Editing a nanobody against the transcriptional regulator MraZ

A lysine sits on a loop near the N terminus of MraZ, its long side chain ending in a positive charge. It belongs to a site made of loops, strands and a short stretch of helix, with basic, acidic and hydrophobic residues. The target is MraZ from Eubacteriales, possibly one domain of the protein, and the binder is a 116-residue nanobody.

Target sequence: MLIGQYKHNVDLKGRLIMPQKFRDDLGETYIVTRGLDSCLFVYPMKEWEVLAERIKALPMAKGRELQRFFFANAEEVVTDAQGRMLIPANLRQYAGLKKEAVVIGSLTRVEIWDRQSWENACENLTGSAVEEAMIELGF

Starting nanobody: QVQLQESGGGLVQPGGSLRLSCAASGDTSDIVQMGWYRQSPGKQRELVATITDDGLIGHVYSVKGRFTISRENAKNAWYLQMNSLKPEDTGVYYCHAQFRYYPPSWGQGTQVTVSS

The two are predicted to dock like this:
């Protein structure tokens, strides 16, 4: 289970420290791709395969859109000996990553956000909005 | 624009060794990470090993201890030394380079076949 948040800098070469707590769950190799809300999604290989099977099961028109969004931009990455991962340049550009990044656990995946984008997203996620969604989904 | 050329593949018996080479030409100054991927018959391409421009090695789960990645900066080249080869290592091996500012480059691939 991936939980928590960590603040790390992206270095000049596009690398950031993957928190040690996430590395055990991610494994030696894992997938980085486009996320929703202009962030990056990072999947352990097991969870990536689950996503792939779900997308294959969708009607062709919707399945193609998701394949293009997530799979065409996906890259298999590793953590180096200093705990760094290289974020591909096109993905850094998509997420608007500057110097300061926030790395969060989101149950089955890790997410990488530009710090400002994360703060903006958190301001828009209110307790009232969350409570309303929970009631709607039967919580 | 960077062009990558693999060499050193071939047919080898189980327990044997091969050394794969990747030579990079063109504008190599922005290479940040170098590596090797392989694609076994009927499987997806998988990462084998990486090494950063500052010499740090990424890990290869399934081949740890049998394969070694190294680099030779003066020649813009990197190598995959493969020892104790098994039939499971059969596949096409691709060299791979990542850059600071533009998409990765891939080699054409070199065949490695391990059989008795």
């Amino acid at each position: 289970m991936l939980i928590g948040q960590y603040k790390h800098n992206v270095d000049l070469k596009g690398r950031l420290i993957m928190p040690q707590k996430f590395r055990d769950d991610l494994g030696e190799t894992y997938i980085v791709t486009r996320g929703l809300d202009s962030c990056l999604f990072v999947y352990p290989m097991k969870e990536w395969e689950v996503l792939a099977e779900r997308i294959k099961a969708l009607p062709m028109a919707k399945g193609r859109e998701l394949q293009r969004f997530f799979f065409a931009n996906a890259e298999e990455v590793v953590t180096d000996a200093q705990g760094r991962m290289l974020i591909p340049a096109n993905l850094r550009q998509y997420a608007g990553l500057k110097k300061e990044a926030v790395v969060i656990g989101s149950l089955t995946r890790v997410e990488i956000w530009d710090r400002q984008s994360w703060e903006n997203a958190c301001e828009n996620l209110t307790g009232s909005a969350v409570e309303e969604a929970m009631i709607e989904l039967g919580f | 624009q960077v062009q990558l050329q693999e060499s050193g593949g071939g047919l080898v018996q189980p327990g044997g060794s091969l050394r794969l080479s990747c030579a990079a030409s063109g504008d190599t100054s922005d290479i940040v990470q170098m590596g090797w991927y392989r694609q076994s018959p009927g499987k997806q391409r998988e990462l084998v090993a990486t090494i950063t421009d500052d010499g740090l090695i990424g890990h290869v789960y399934s081949v740890k201890g049998r394969f070694t990645i190294s680099r030779e900066n003066a020649k813009n080249a990197w190598y995959l030394q493969m020892n104790s080869l098994k039939p499971e290592d059969t596949g096409v091996y691709y060299c791979h380079a990542q850059f600071r500012y533009y998409p990765p480059s891939w080699g054409q691939g070199t065949q490695v076949t391990v059989s008795s």

All structures and binding effects described here are computed, not measured. Residues are numbered sequentially along each chain, without an antibody numbering scheme. Each step edits the parent, meaning the best design so far, and is compared with it. The starting nanobody has no reliably predicted position on the target.

Step 1. Q98L replaces a polar glutamine in the binder's CDR3 with hydrophobic leucine. With the parent unplaced, Q98 has no assignable partners. Computationally, the binder carrying Q98L compares unfavorably with the parent. It also lacks a dependable pose, so contacts cannot explain the difference. The edit is dropped.

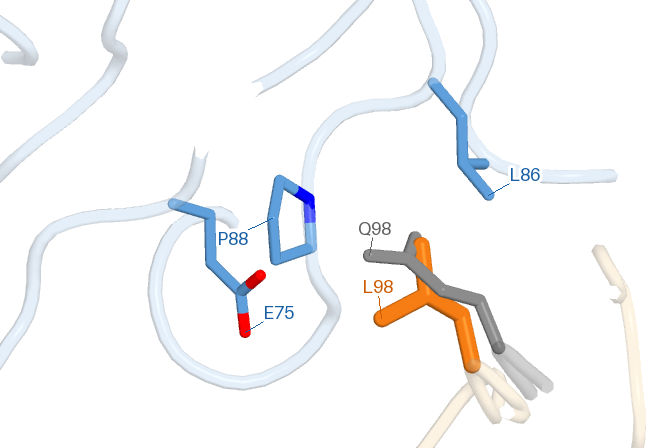
Q98L near target E75, L86 and P88, with the old side chain in gray, the new one in orange and target residues in blue. Only one of the repeated predictions is pictured each time, with dashes for its possible hydrogen bonds; the discussion ignores those that don't recur across predictions.

Step 2. Q98N keeps the amide of the same unplaced glutamine but shortens the side chain by one methylene. The predicted effect is affinity-enhancing. A defined complex emerges, in which N98 hydrogen-bonds to target E75 and packs against target L86. The shorter side chain probably presents its amide to the carboxylate while still fitting beside the leucine. Q98N is carried forward.

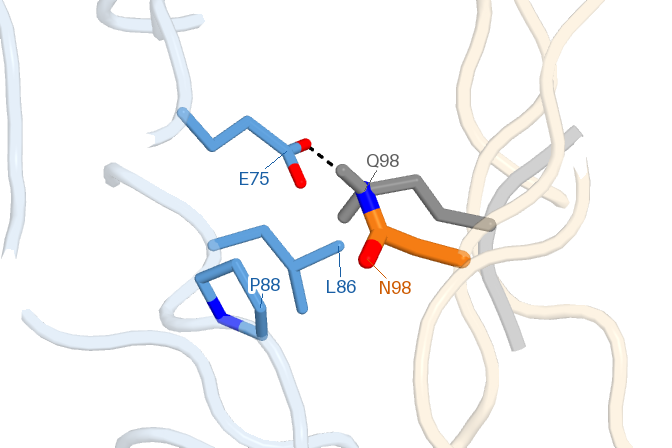
Q98N with target E75, L86 and P88.

Step 3. V32L lengthens a CDR1 side chain that rests against target K13 and L86. If we introduce V32L, the model gives looser binding. L32 has the same partners as the valine, so the extra carbon reaches nothing new. The contacts do not explain the loss, though the space may suit a compact side chain better. V32 stays.

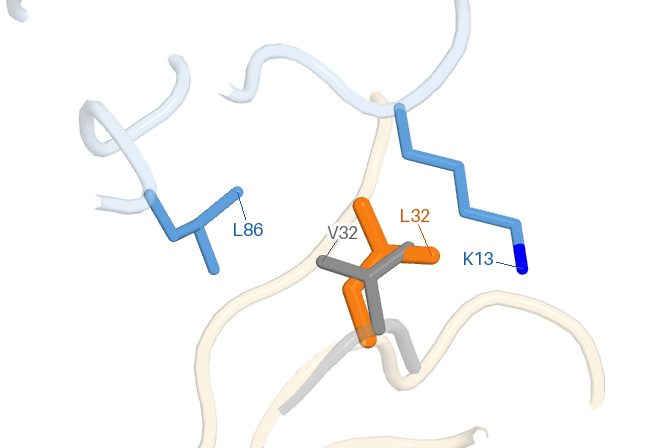
V32L with target K13 and L86.

Step 4. D53Y/Y102N changes two loops. In CDR2, D53 packs against target K13 and forms a salt bridge with it; in CDR3, Y102 only grazes target A89. Computationally, this binder compares very unfavorably with the parent. It can no longer be placed reliably. Tyrosine cannot supply the charge that pairs with the lysine, which is a plausible cause, but this step does not separate the edits. Both are discarded.

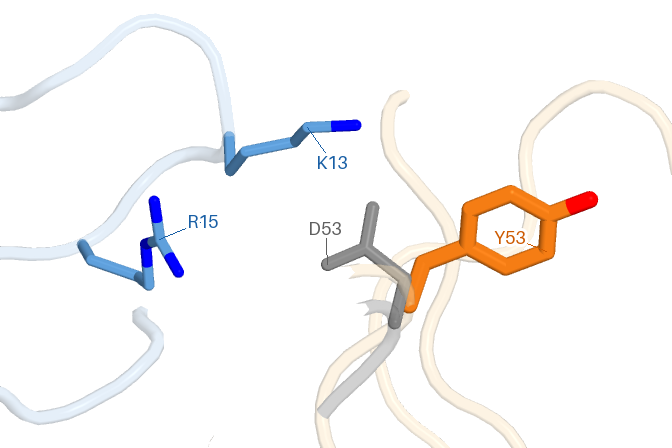
D53Y with target K13 and R15.

Step 5. I57V/P104L trims a CDR2 isoleucine that brushes target A81 and replaces a CDR3 proline that lies against target P88. The pair is predicted to be strongly affinity-reducing. No trustworthy pose remains. Proline restricts the backbone, so its removal may loosen CDR3, although the valine could also contribute. The parent is unchanged.

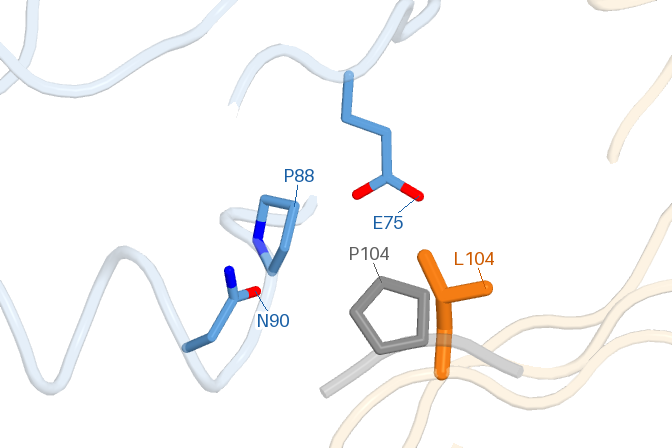
P104L with target E75, P88 and N90.

Step 6. N98Q/R100E makes two edits in CDR3. N98 hydrogen-bonds to target E75 and touches L86, while R100 packs against target L12 and hydrogen-bonds through its backbone to target R92. With both edits, we expect much looser binding. The complex becomes undefined again. Restoring the glutamine of the unplaced starting design may be enough to explain this, so the charge reversal at position 100 cannot be judged separately. Neither edit is kept.

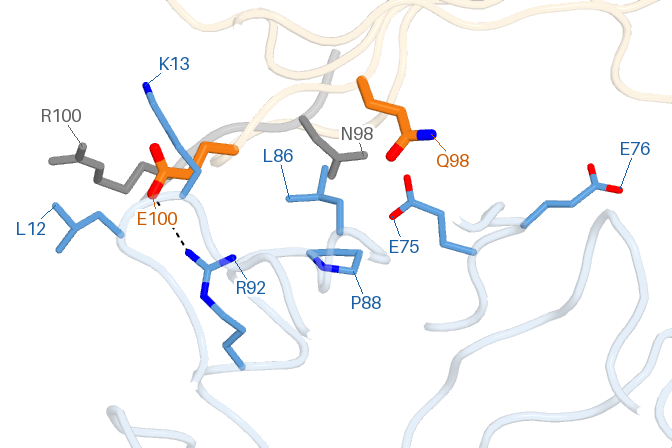
N98Q/R100E with target L12, K13, E75, L86 and R92 among the residues drawn.

Step 7. G58T adds a small branched side chain in CDR2, where the glycine makes only glancing contact with target V78. In the calculation, the G58T binder compares favorably with the parent. T58 packs against V78, probably supplying nonpolar surface that glycine lacks. The framework contacts change too: binder V60 gains contact with target E28, and binder L47 loses contact with target V77. The gain may therefore include a small resettling of the whole nanobody. G58T is carried forward.

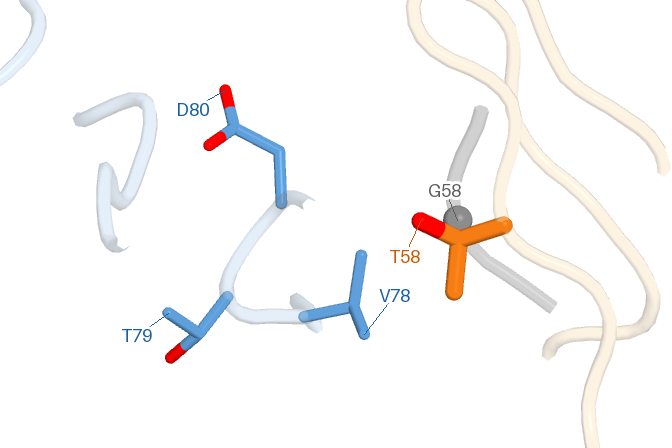
G58T with target V78, T79 and D80.

Step 8. D53Q exchanges an acid for a longer, neutral amide. In the current parent, D53 packs against target K13 and forms salt bridges with both K13 and R15. The edit is modelled as strongly affinity-reducing. The variant has no reliable pose. Glutamine can form hydrogen bonds but cannot balance a positive charge, which suggests that polarity alone is insufficient here. D53 stays.

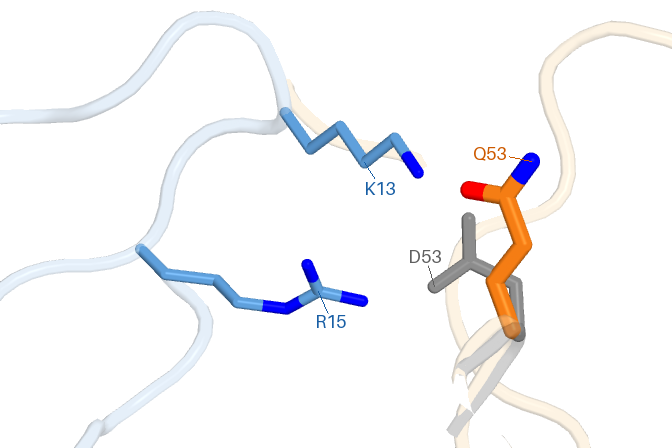
D53Q laid onto the parent's pose, with target K13 and R15.

Step 9. T50V/D54M makes two CDR2 positions more hydrophobic. T50 lightly touches target V78, and D54 forms a salt bridge with target R84. If we introduce the pair, predicted binding is much looser. The model finds no convincing placement. Methionine cannot replace the ionic pairing with the arginine, making it the likelier cause, but neither edit is tested alone. Both are dropped.

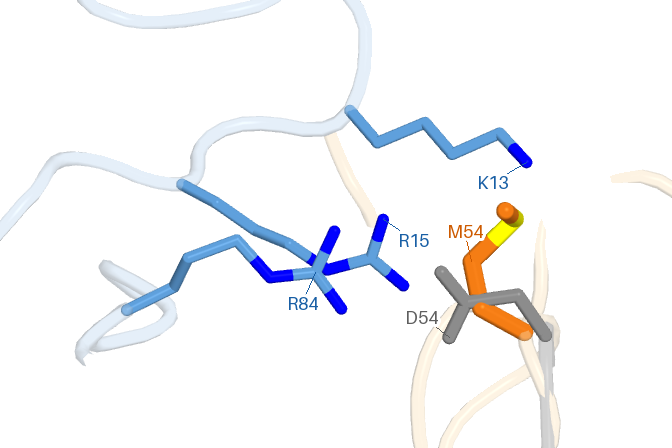
D54M laid onto the parent's pose, with target K13, R15 and R84.

Step 10. T52Y/R100L enlarges a CDR2 residue and removes a CDR3 charge. T52 makes marginal contact with target R15, D80 and R84. R100 packs against target L12, hydrogen-bonds to that residue's backbone, and uses its own backbone to bond to target R92. Computationally, the variant binds comparably to the parent. Y52 packs against target R15, D80 and L86, while L100 trades L12 for K13 and retains the bond to R92. Binder V32 loses a backbone hydrogen bond to target R15. The new packing may simply offset the lost interactions, and the parent is retained.

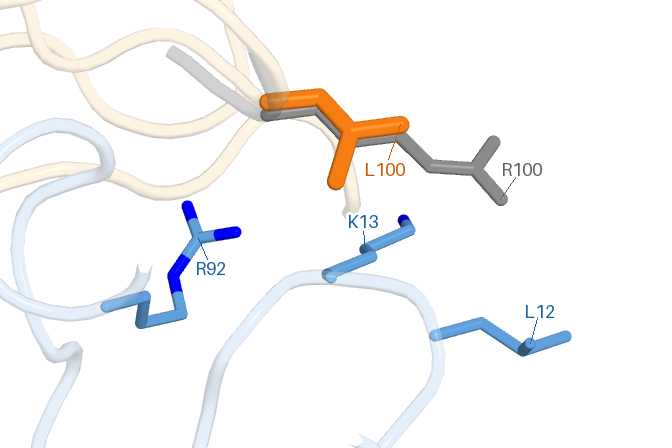
R100L with target L12, K13 and R92.

Step 11. D53L replaces the aspartate that pairs with target K13 and R15 with a nonpolar side chain of similar shape. The predicted effect is a large reduction in affinity. The pose becomes uncertain. Leucine could in principle lie along the lysine's hydrocarbon stem, but it offers nothing to the charged tips of either residue. Shape without charge appears inadequate, and the edit is discarded.

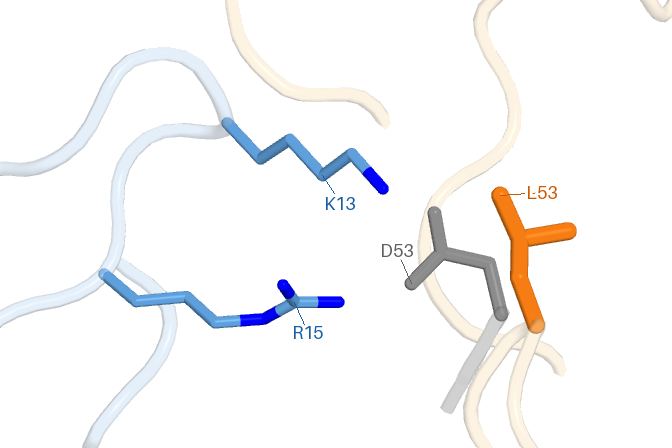
D53L laid onto the parent's pose, with target K13 and R15.

Step 12. N98K puts a long, positive side chain in place of the asparagine that hydrogen-bonds to target E75 and packs against L86. With N98K, we expect much looser binding. No dependable complex is found, even though lysine might seem a natural partner for glutamate. Taken with the glutamine and leucine variants, this suggests that the position needs a side chain that is both short and polar. N98 stays.

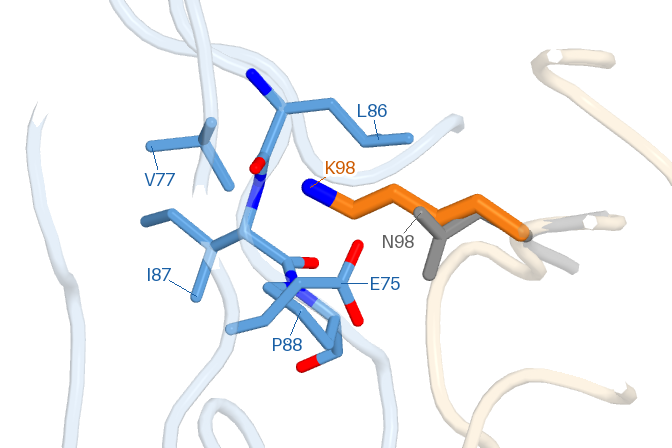
N98K laid onto the parent's pose, with target E75, V77, L86, I87 and P88.

Step 13. L56I/R100L moves the branch point of a CDR2 side chain that packs against target D80 and Q82. It also replaces the arginine that contacts target L12 and bonds through its backbone to R92. Computationally, this binder compares favorably with the parent. I56 keeps the same partners, and L100 packs against target K13 while preserving the bond to R92. Binder D53 loses its packing on K13 but keeps its salt bridges, and binder P104 parts from target P88. Removing a positive charge near K13 may help, as may a better fit of isoleucine. Since R100L gives no net gain alongside T52Y and neither edit is tested alone, the credit cannot be assigned. Both are carried forward.

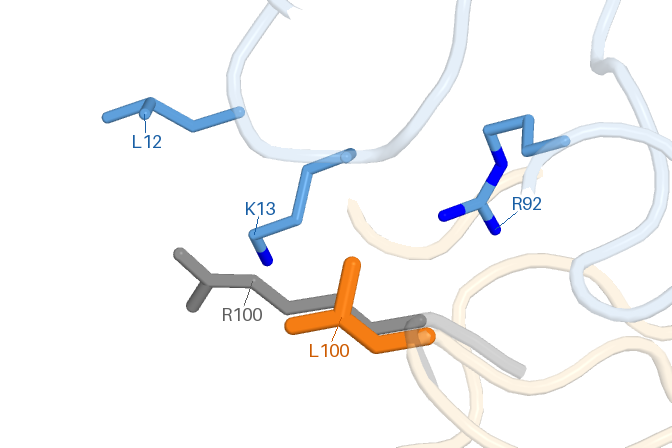
R100L with target L12, K13 and R92.

Step 14. D53G removes the side chain that forms salt bridges with target K13 and R15. The edit is computed to be strongly affinity-reducing. The binder has no credible placement. Glycine adds no bulk, so crowding cannot be the general explanation for the losses at this position. The missing carboxylate is the likelier one, though added loop flexibility may contribute here. D53 stays.

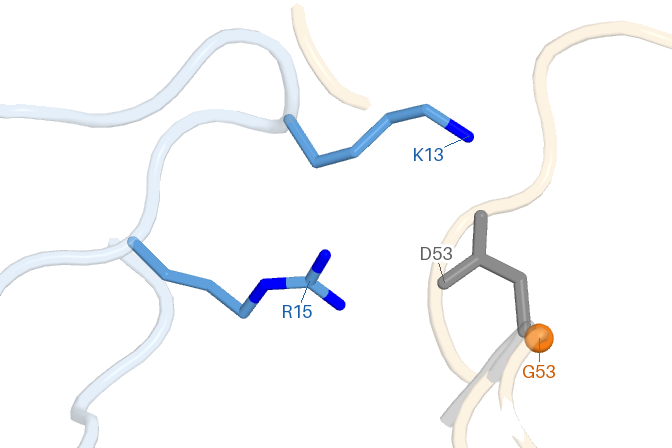
D53G laid onto the parent's pose, with target K13 and R15.

Step 15. V32W puts a large indole ring where the CDR1 valine lies against target K13 and L86. If we introduce it, the model gives much looser binding. The pose is no longer well defined. Leucine carries a predicted cost here and tryptophan a greater one, a trend consistent with limited room. The valine is retained.

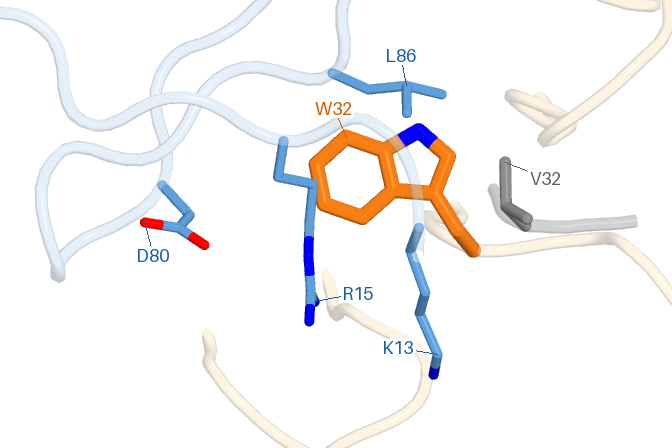
V32W with target K13, R15, D80 and L86.

Step 16. D53Y, now on its own, puts an aromatic side chain in place of the aspartate paired with target K13 and R15. Computationally, the variant compares very unfavorably with the parent. Again no reliable pose is found. The tyrosine edit suffices for a large loss in this parent, so it could also account for step 4, leaving the effect of Y102N unknown. The edit is dropped.

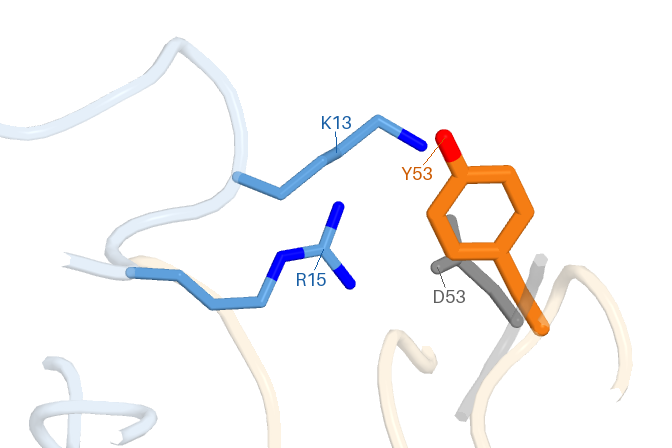
D53Y laid onto the parent's pose, with target K13 and R15.

The best design overall comes from step 13 and carries L56I/G58T/Q98N/R100L. It has a confidently modelled interface and is predicted to bind far better than the starting nanobody.

Final nanobody: QVQLQESGGGLVQPGGSLRLSCAASGDTSDIVQMGWYRQSPGKQRELVATITDDGIITHVYSVKGRFTISRENAKNAWYLQMNSLKPEDTGVYYCHANFLYYPPSWGQGTQVTVSS

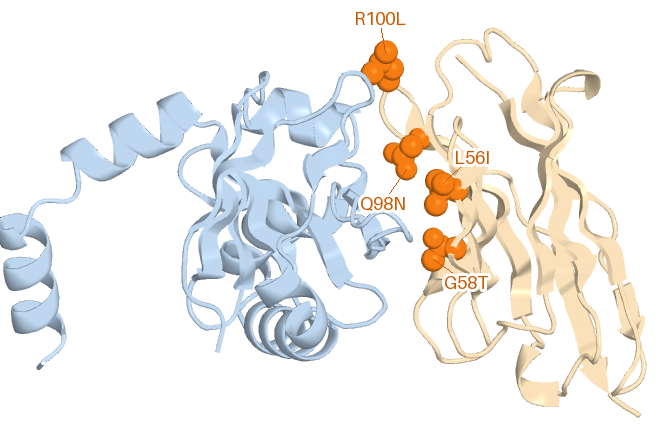
The whole final complex, with the target in pale blue, the binder in pale orange and the side chains that differ from the start as orange spheres.

Against this target, the predictions favor negative charge in CDR2 facing the basic patch. Binder D53 pairs with target K13 and R15, and binder D54 with R15 and R84. The evidence is strongest at position 53, where glutamine, leucine, glycine and tyrosine all bring large predicted losses; position 54 is tested only in a paired edit. In CDR3, the predictions favor a short amide at position 98, bonding to target E75 and lying against L86, over glutamine, leucine or lysine.

Around these polar contacts, modest packing is favored: a compact valine at binder position 32 against target K13 and L86, and threonine rather than glycine at 58 against V78. Binder I56, on target D80 and Q82, and L100, on K13, are supported as a pair. The modelled interface also includes backbone bonds from binder F99 and L100 to target R92, and contacts of binder Q33 with L86, H96 with E75 and P103 with N90. In the framework, binder Y37 and L47 meet target E76, and V60 and Y61 meet target E28. Apart from position 100, these further residues are untested. The changes most clearly disfavored by the predictions are removing the acid at 53, enlarging position 32 and lengthening position 98.